Q: The target here is molybdopterin-guanine dinucleotide biosynthesis protein A from a bacterium, perhaps only one domain of it, and the binder is a nanobody. Both chains are numbered sequentially from their first residue, so the numbers don't follow an antibody scheme.
Target sequence: MDRDVVDVTRTGEYRLRLKFQDGTVGELDFAGFLSFSGVFAPLKDPAEFAKVRVDPELGTVVWPNGADLDPYVLYSRVTGAPLPGQA
Starting nanobody: QVQLQESGGGTVQPGGSLKLSCSAAPEPGFIVGAVGWFRQAPGQEREFVAGIRVFSGKTYYADSVKGRFTISRDNAMNAVYLQMNSVKAEDTAVYYCAARDAIGGFSDIRYLDYWGQGTQVTVSS

Predicted complex (target, then binder):
């Protein structure tokens, strides 16, 4: 029941298109989603945000400073599906 | 602010077993996304022991505890456990649970923002 991200494409300043292993595709605007605090603070610079890649071992997007996002949260945002254990 | 509470610490003989629990009190707007166990022996820096990403169930272990400790969660994702088997004198430490918000962003499982107060585990021969 993995929600692995298998591909990422930048489609705007803070916008990413994500493809999941089940074939689901969606776009998210991370400017409204991330607080850009903690390990995400450097990513407020669009040039740093653009360095995103998929890490196949983590099954999600990562940035060079080690920041990553939970693929279940990403999938929930793309599809509207609730997180596991939420009704 | 999330409130974390550890339990289950105590004294155990070498080769024995002990189960630690970590629970989070409900907080508005906070959904636990990752939980980790860390430990600190006297005179040592706090070190990572084990971690779990709550929704995927993916687990991570320090090499020193692989095969001996198991991290798990309950079905409701309200509590996380550390099952410690085949314990050694070197496992003596204060054990801390720590957590991170599912929504606020993640780093490496070893960087968590909210910490409990700790529970003592003593392995005595």
């Amino acid at each position: 029941m993995d929600r692995d991200v298998v591909d990422v494409t930048r489609t705007g300043e803070y916008r990413l298109r994500l493809k999941f292993q089940d074939g689901t595709v969606g776009e998210l605007d991370f400017a409204g989603f991330l607080s850009f605090s903690g390990v995400f603070a450097p990513l407020k610079d669009p040039a740093e945000f653009a360095k995103v890649r998929v890490d196949p071992e983590l099954g999600t997007v990562v940035w060079p400073n080690g920041a990553d996002l939970d693929p279940y949260v990403l999938y929930s945002r793309v599809t509207g599906a609730p997180l596991p254990g939420q009704a | 602010q999330v409130q974390l509470q550890e339990s289950g610490g105590g004294t155990v003989q070498p080769g024995g077993s002990l189960k630690l629990s970590c629970s989070a009190a409900p907080e508005p707007g906070f959904i636990v996304g990752a939980v980790g166990w860390f430990r600190q022996a006297p005179g040592q820096e706090r070190e990572f022991v084990a971690g779990i990403r709550v929704f995927s169930g993916k687990t991570y272990y320090a090499d020193s505890v692989k095969g001996r400790f198991t991290i798990s969660r309950d079905n409701a994702m309200n509590a996380v456990y550390l099952q410690m088997n085949s314990v050694k004198a070197e496992d003596t430490a204060v054990y801390y649970c720590a957590a991170r918000d599912a929504i606020g962003g993640f780093s490496d499982i070893r960087y968590l923002d909210y910490w409990g107060q700790g529970t003592q585990v003593t392995v005595s021969s």
How does the starting design sit?

A: No laboratory measurement stands behind anything said here: the structures and the effects of every change are computed. In the model, CDR2 and CDR3 do most of the work. In CDR2, R53 forms a salt bridge with the target's D68, F55 lies against the target's Y72, L83 and P84, S56 also touches Y72, and K58 hydrogen-bonds to the backbone of the target's E57. In CDR3, F106 rests on the target's D70 and S107 on its V39. The site mixes acidic residues with greasy and aromatic ones.

Q: Round one makes two CDR3 changes, R100V and I103T. What do they do?

A: They are expected to make no real difference, so the best design so far is still the starting one. R100 has no lasting contact with the target, and neither does V100. Residue 103 only grazes the target's R77 before, and R77 and Q86 after. K58 loses its hydrogen bond to E57. Probably little changes because neither side chain is doing much here.

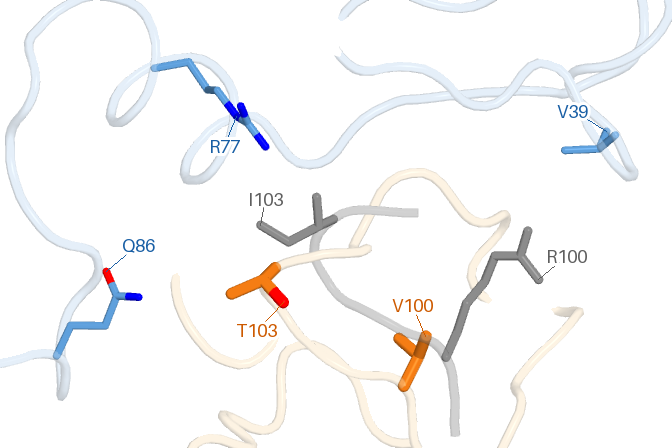
R100V and I103T near the target's V39, R77 and Q86, with the old side chains gray, the new ones orange and the target's residues blue. Only one of the repeated predictions is pictured each time, with dashes for its possible hydrogen bonds; the text follows the consensus of the predictions, so the two can differ.

Q: Round two goes back to the starting design and makes four changes: G33E in CDR1, S56I in CDR2, and F106V and S107R in CDR3. How does that fare?

A: It is expected to be a stronger binder, and it becomes the best design so far. R107 replaces a small contact on V39 with salt bridges to the target's D55 and D68, a hydrogen bond to the backbone of G66, and contact with V62, G66 and A67. I56 adds M1 and P71 to the old contact with Y72. Less promisingly, E33 sits against D70, which is also negative, V106 gives up D70 for a light touch on V39, and K58 loses its hydrogen bond. The likeliest help is R107's positive charge among acids, but four changes came together and none can be credited alone.

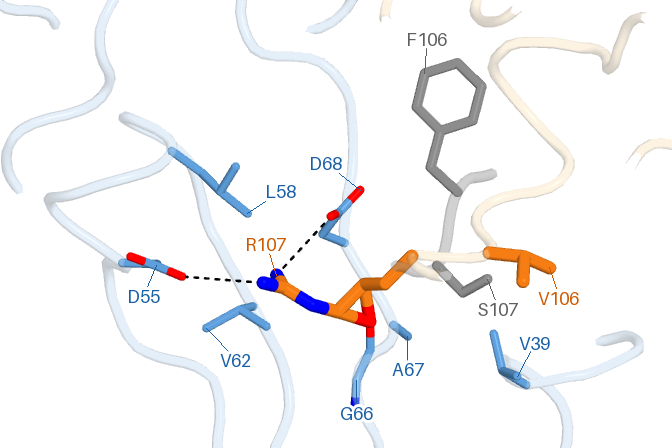
S107R and F106V beside the target's V39, D55, L58, V62, G66, A67 and D68.

Q: Round three makes one change to that design, I56R in CDR2. Does a long, charged side chain suit the spot?

A: Not here: it is predicted to be a weaker binder, and I56 stays. I56 rests on the target's M1, P71 and Y72. For R56 the model gives no placement worth trusting, so the contacts can't explain the drop.

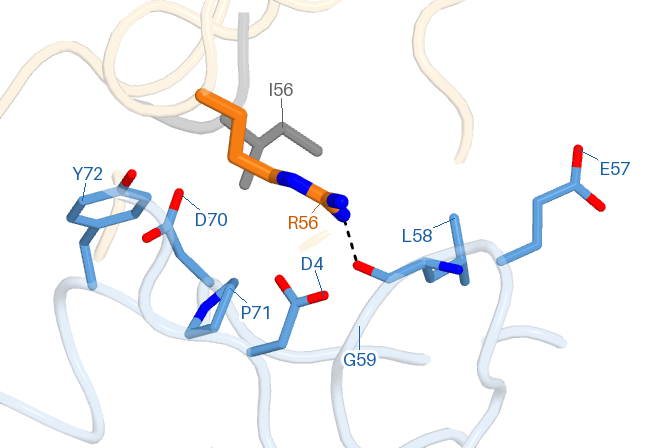
I56R near the target's D4, E57, L58, G59, D70, P71 and Y72.

Q: Round four changes R53F, F55W and I56V in CDR2, plus R107F in CDR3. What happens?

A: The prediction is a much weaker binder, and all four are dropped. Before the changes, R53 pairs with the target's D68, R107 pairs with D55 and D68, and F55 covers D70, Y72, L83 and P84. The new complex has no reliable pose to compare. Losing two positive charges that face acids is a plausible cause, though the bundle doesn't separate them from the other two changes.

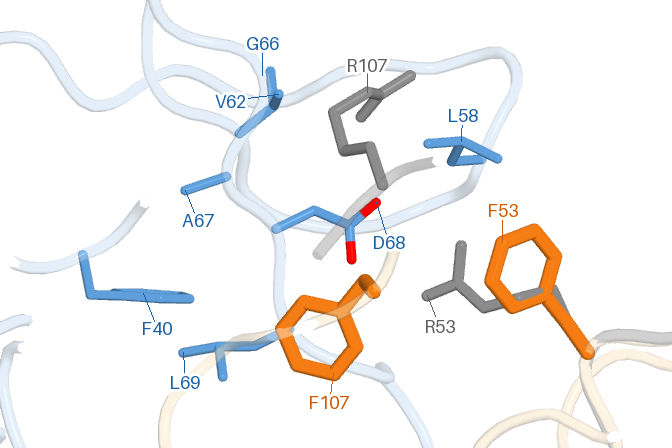
R107F and R53F, with the variant laid onto the earlier design's pose, near the target's F40, L58, V62, G66, A67, D68 and L69.

Q: Round five is a single CDR3 change, V106N. Is a polar side chain any better there?

A: Yes, it is expected to help a great deal, and N106 is carried forward. V106 only brushes the target's V39. With N106, the residue's own backbone hydrogen-bonds to D68. That bond doesn't come from the new side chain, so any benefit of asparagine's polarity is probably indirect, perhaps by letting the loop settle differently.

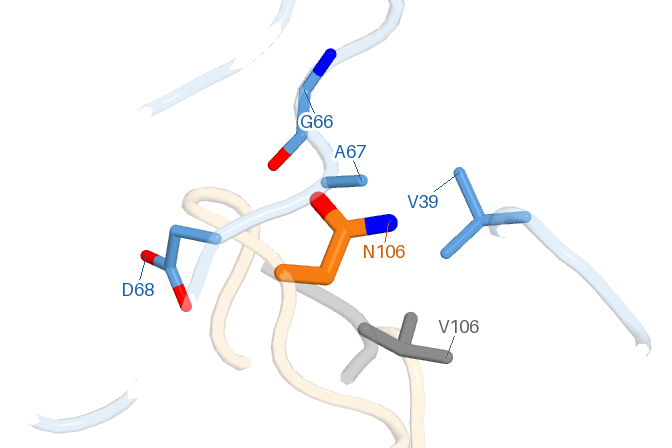
V106N beside the target's V39, G66, A67 and D68.

Q: Round six pairs two CDR2 changes, F55I and I56R, on the new best design. Do they work together?

A: They are expected to hurt badly, and neither is kept. F55 spreads over the target's D70, Y72, V73, L83 and P84, while I56 covers M1, P71 and Y72. The model can't place either replacement with confidence. Isoleucine has no aromatic ring to lay on that surface, which may matter, but the pair can't show which change does the damage.

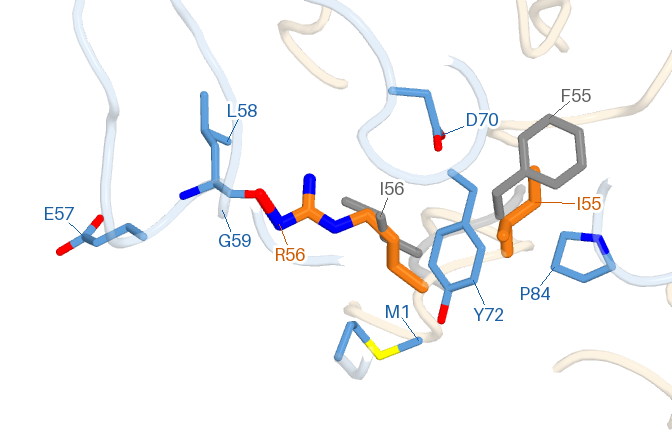
I56R and F55I near the target's M1, E57, L58, G59, D70, Y72 and P84.

Q: Round seven tries I56R again, now with A102I in CDR3. Does that partner help?

A: No, this too is predicted to be a far weaker binder, and the best design so far stands. R56 now has a believable position, resting on the target's L58, P71 and Y72 and hydrogen-bonding to the backbone of L58. I102 stays on V73, as A102 did, but R107 loses its contact with L58. The contacts at 56 look respectable, so the larger side chain at 102 is one suspect.

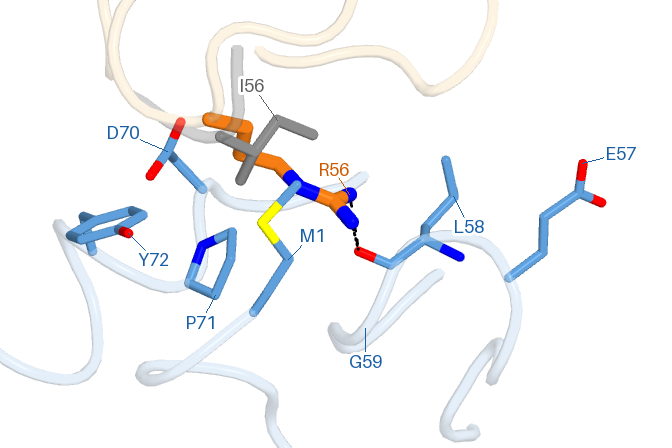
I56R near the target's M1, E57, L58, G59, D70, P71 and Y72.

Q: Round eight combines I56R with I109F, at a CDR3 position that has no lasting contact with the target. What does the model say?

A: It expects a much weaker binder, so both changes are dropped. I56 gives up its place on M1, P71 and Y72, and neither new residue is placed reliably. The contacts leave the size of the loss unexplained.

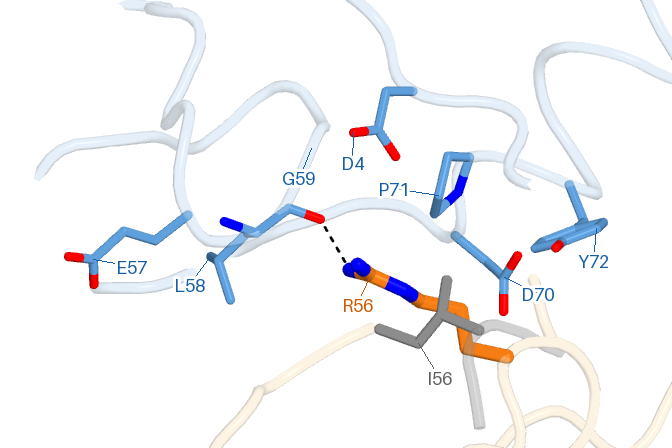
I56R near the target's D4, E57, L58, G59, D70, P71 and Y72.

Q: Round nine makes A102I by itself. What does that isolate?

A: The cost of this one change, which is predicted to be large; A102 stays. I102 still touches the target's V73, so the local contact survives. Elsewhere, E33 moves off D70 and F55 loses V73. Isoleucine is bulkier than alanine, and the extra size may push neighboring parts of the binder out of place.

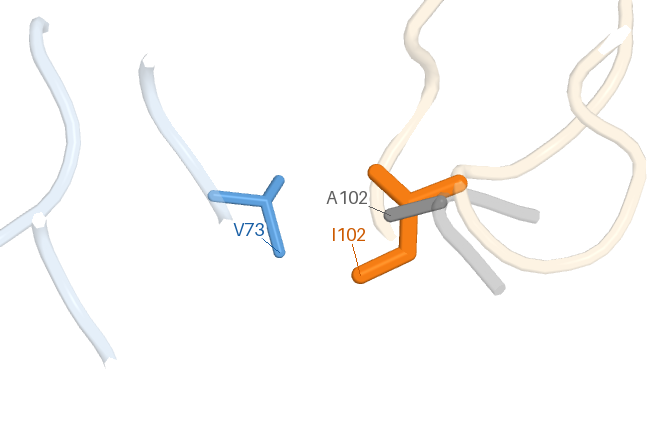
A102I beside the target's V73.

Q: Round ten does the same for F55I. Is the ring at 55 really needed?

A: It appears so: on its own, the change is expected to weaken binding greatly, and F55 remains. F55 lies across the target's D70, Y72, V73, L83 and P84. I55 has no dependable pose, but losing a broad aromatic face beside a tyrosine and a proline is a reasonable explanation.

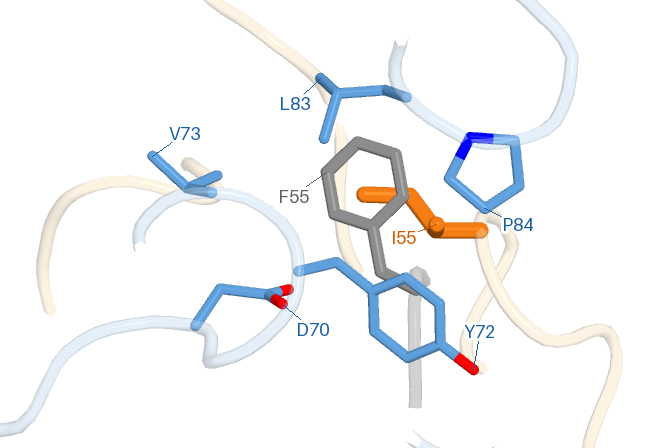
F55I near the target's D70, Y72, V73, L83 and P84.

Q: Round eleven pairs E33G, which restores the starting residue in CDR1, with I56R. How does arginine do this time?

A: This pair is expected to be a stronger binder, and it becomes the best design so far. G33 takes away a negative charge that sat close to the target's D68 and D70. R56 now forms a salt bridge with D4, hydrogen-bonds to the backbone of L58 and rests on M1, L58 and Y72. Some contacts go: F55 leaves D70 and V73, and A102 leaves V73. Better charge matching probably pays for them, though the two changes aren't separated.

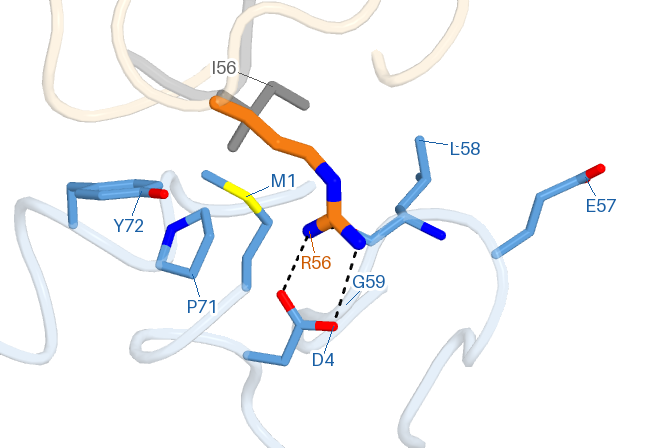
I56R near the target's M1, D4, E57, L58, G59, P71 and Y72.

Q: Round twelve changes four CDR3 residues: R100H, G104S, G105N and R107S. Can the loop take that?

A: The prediction is a far weaker binder, and all four are rejected. In the best design so far, R100 forms a salt bridge with the target's D68, G105 hydrogen-bonds to D68 through its backbone, and R107 holds L58, G66 and D68. H100 has no lasting contact. N105 turns to F33 and R77, S107 hydrogen-bonds to the backbone of D70, and the whole binder moves. K58 gains a salt bridge with E57, but that doesn't make up the loss. Giving up two arginines near acids may be the main cost, though the bundle can't prove it.

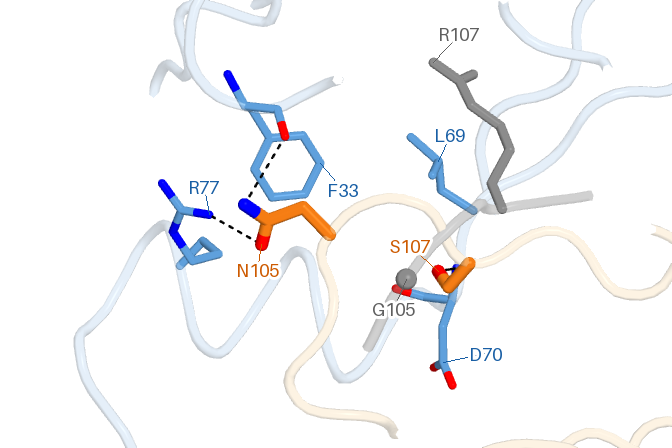
R107S and G105N, with the old binder laid onto the new pose, near the target's F33, L69, D70 and R77.

Q: Round thirteen puts F55I and A102I together on the best design so far. Any surprise?

A: None: it is expected to be a much weaker binder, and neither change is kept. I55 holds on to the target's Y72 and P84 but loses L83, while I102 sits more firmly on D70 and V73. More contact at 102 doesn't rescue the design, which fits the idea that isoleucine is too bulky there.

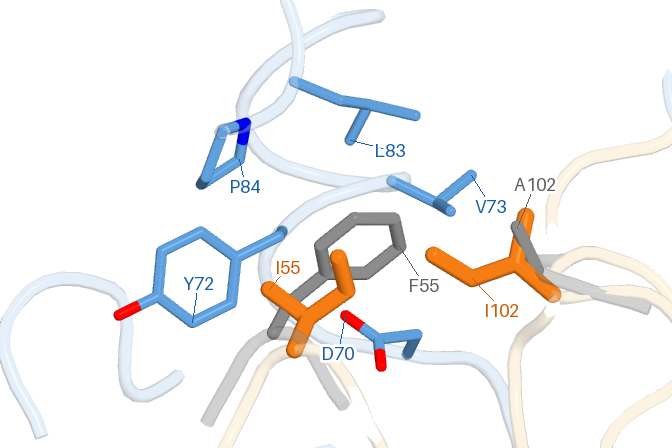
F55I and A102I near the target's D70, Y72, V73, L83 and P84.

Q: Round fourteen makes four CDR3 changes: R100Q, A102P, I103T and R107K. Lysine at least keeps the charge at 107. Is that enough?

A: Apparently not, since the set is predicted to hurt badly and is dropped. R100 loses its charge, and with it the basis for its salt bridge to the target's D68. I103, which now rests on F33 and L34 and shares a backbone hydrogen bond with D70, becomes a smaller, more polar threonine. No trustworthy pose emerges, so the blame can't be divided.

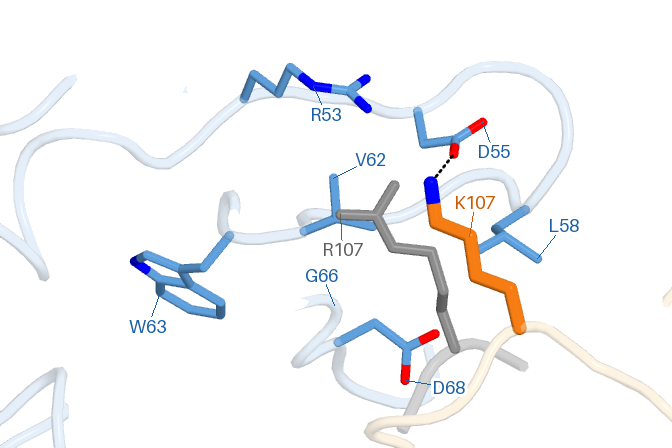
R107K near the target's R53, D55, L58, V62, W63, G66 and D68.

Q: Round fifteen joins A102I with I109F, both in CDR3. What comes of it?

A: A far weaker binder is expected, and the best design so far is unchanged. I102 reaches the target's D70, V73 and L83, I31 gains Q86 and Y111 gains V39. Against that, F55 loses L83 and framework residue M77 loses P84. Extra bulk at 102 again seems to gain contact locally and disturb the fit elsewhere.

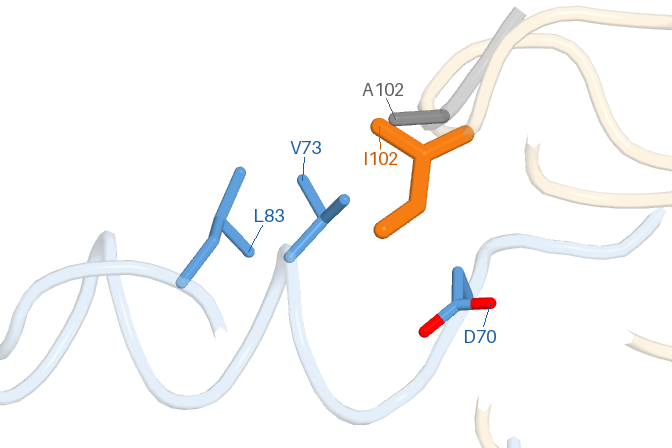
A102I near the target's D70, V73 and L83.

Q: Round sixteen changes D101E and I109F. Neither position touches the target, so does it matter?

A: It is predicted to matter a lot, for the worse, and both changes are discarded. E101 and F109 make no lasting contact either, so the interface offers no explanation. An effect on the loop's own shape is possible, but nothing here shows it.

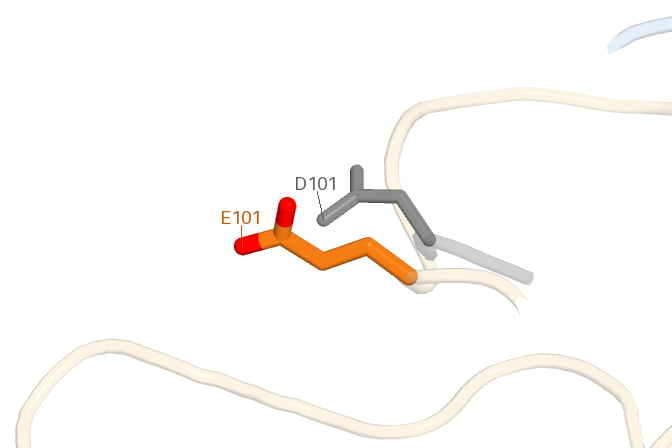
D101E, with no target residue close enough to be drawn.

Q: Round seventeen tries F55I with I109F. Does the partner change the picture at 55?

A: No, the design is again expected to bind much more weakly, and F55 stays. F55 rests on the target's Y72, L83 and P84, and the model finds no dependable position for I55 or F109. Loss of the aromatic ring remains the simplest reading.

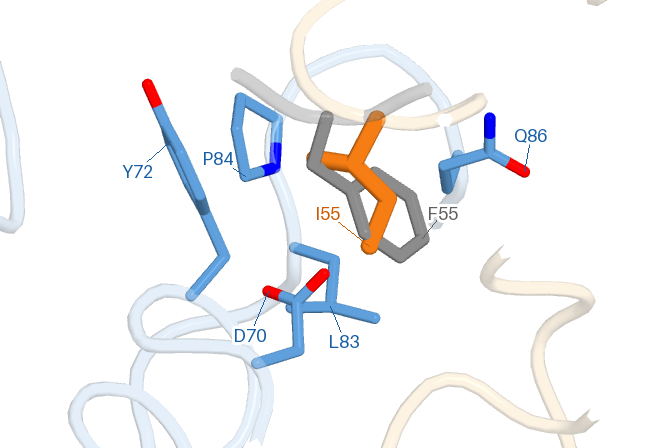
F55I near the target's D70, Y72, L83, P84 and Q86.

Q: Round eighteen keeps I109F but pairs it with Y111K, also in CDR3. What now?

A: This pair is expected to help, and it becomes the best design so far. Neither residue has a lasting contact with the target, before or after. The gains lie elsewhere: F55 regains D70, I103 reaches V73 and N106 touches V39. The effect looks indirect, and the contacts don't show which change brings it.

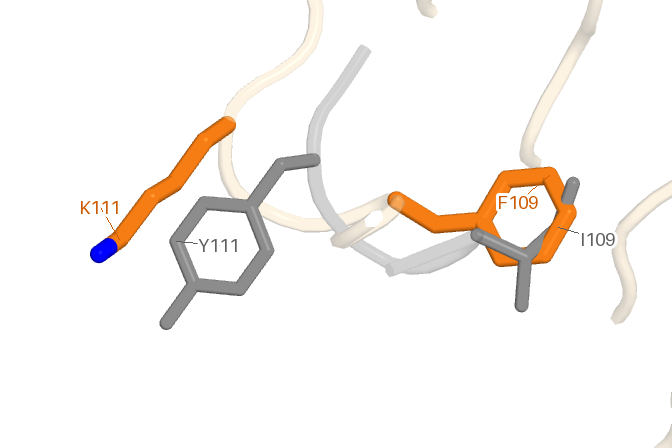
I109F and Y111K, with no target residue close enough to be drawn.

Q: Which design ends up best overall?

A: The one from round eighteen, which is predicted to be a far stronger binder than the starting design. It differs from the start by S56R, F106N, S107R, I109F and Y111K.
Final nanobody: QVQLQESGGGTVQPGGSLKLSCSAAPEPGFIVGAVGWFRQAPGQEREFVAGIRVFRGKTYYADSVKGRFTISRDNAMNAVYLQMNSVKAEDTAVYYCAARDAIGGNRDFRKLDYWGQGTQVTVSS

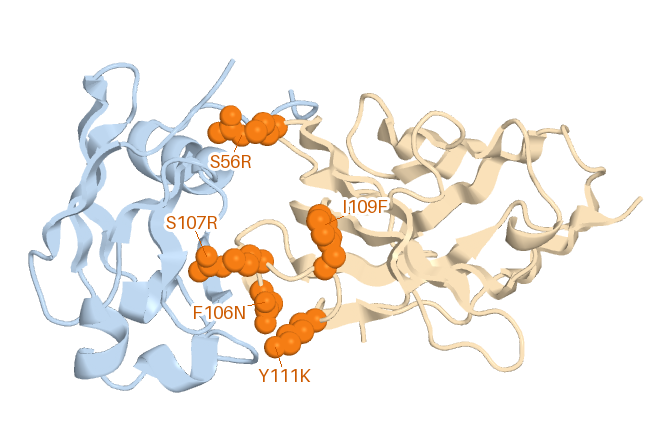
The whole final complex, with the target pale blue, the binder pale orange and the side chains that differ from the start shown as orange spheres.

Q: So what does this target want from a binder?

A: The predictions favor positive charge facing its acids. In the final model, R53 and R100 pair with D68, R56 with D2 and D4, and R107 with D55. Losing arginines at 53, 100 or 107 only ever occurs within losing bundles, so their separate worth is unproven. Arginine at 56 depends on its surroundings: it is worse alone beside E33, but better when glycine returns at 33.

Position 55 wants an aromatic ring against Y72, L83 and P84. Phenylalanine serves, isoleucine fails alone and in every pair, and tryptophan is tried only in a losing bundle. Position 102 wants to stay small, since isoleucine fails there alone and in company. Asparagine at 106 is the clearest single gain. Keeping I103 and the glycines at 104 and 105 looks prudent, though they too are tested only in bundles.

Avoid negative charge near D68 and D70, and don't judge a change by local contact alone. Positions 101, 109 and 111 don't touch the target, yet changes there go with large predicted effects. F109 appears in losing pairs and in the final design, so its value seems to depend on its partners.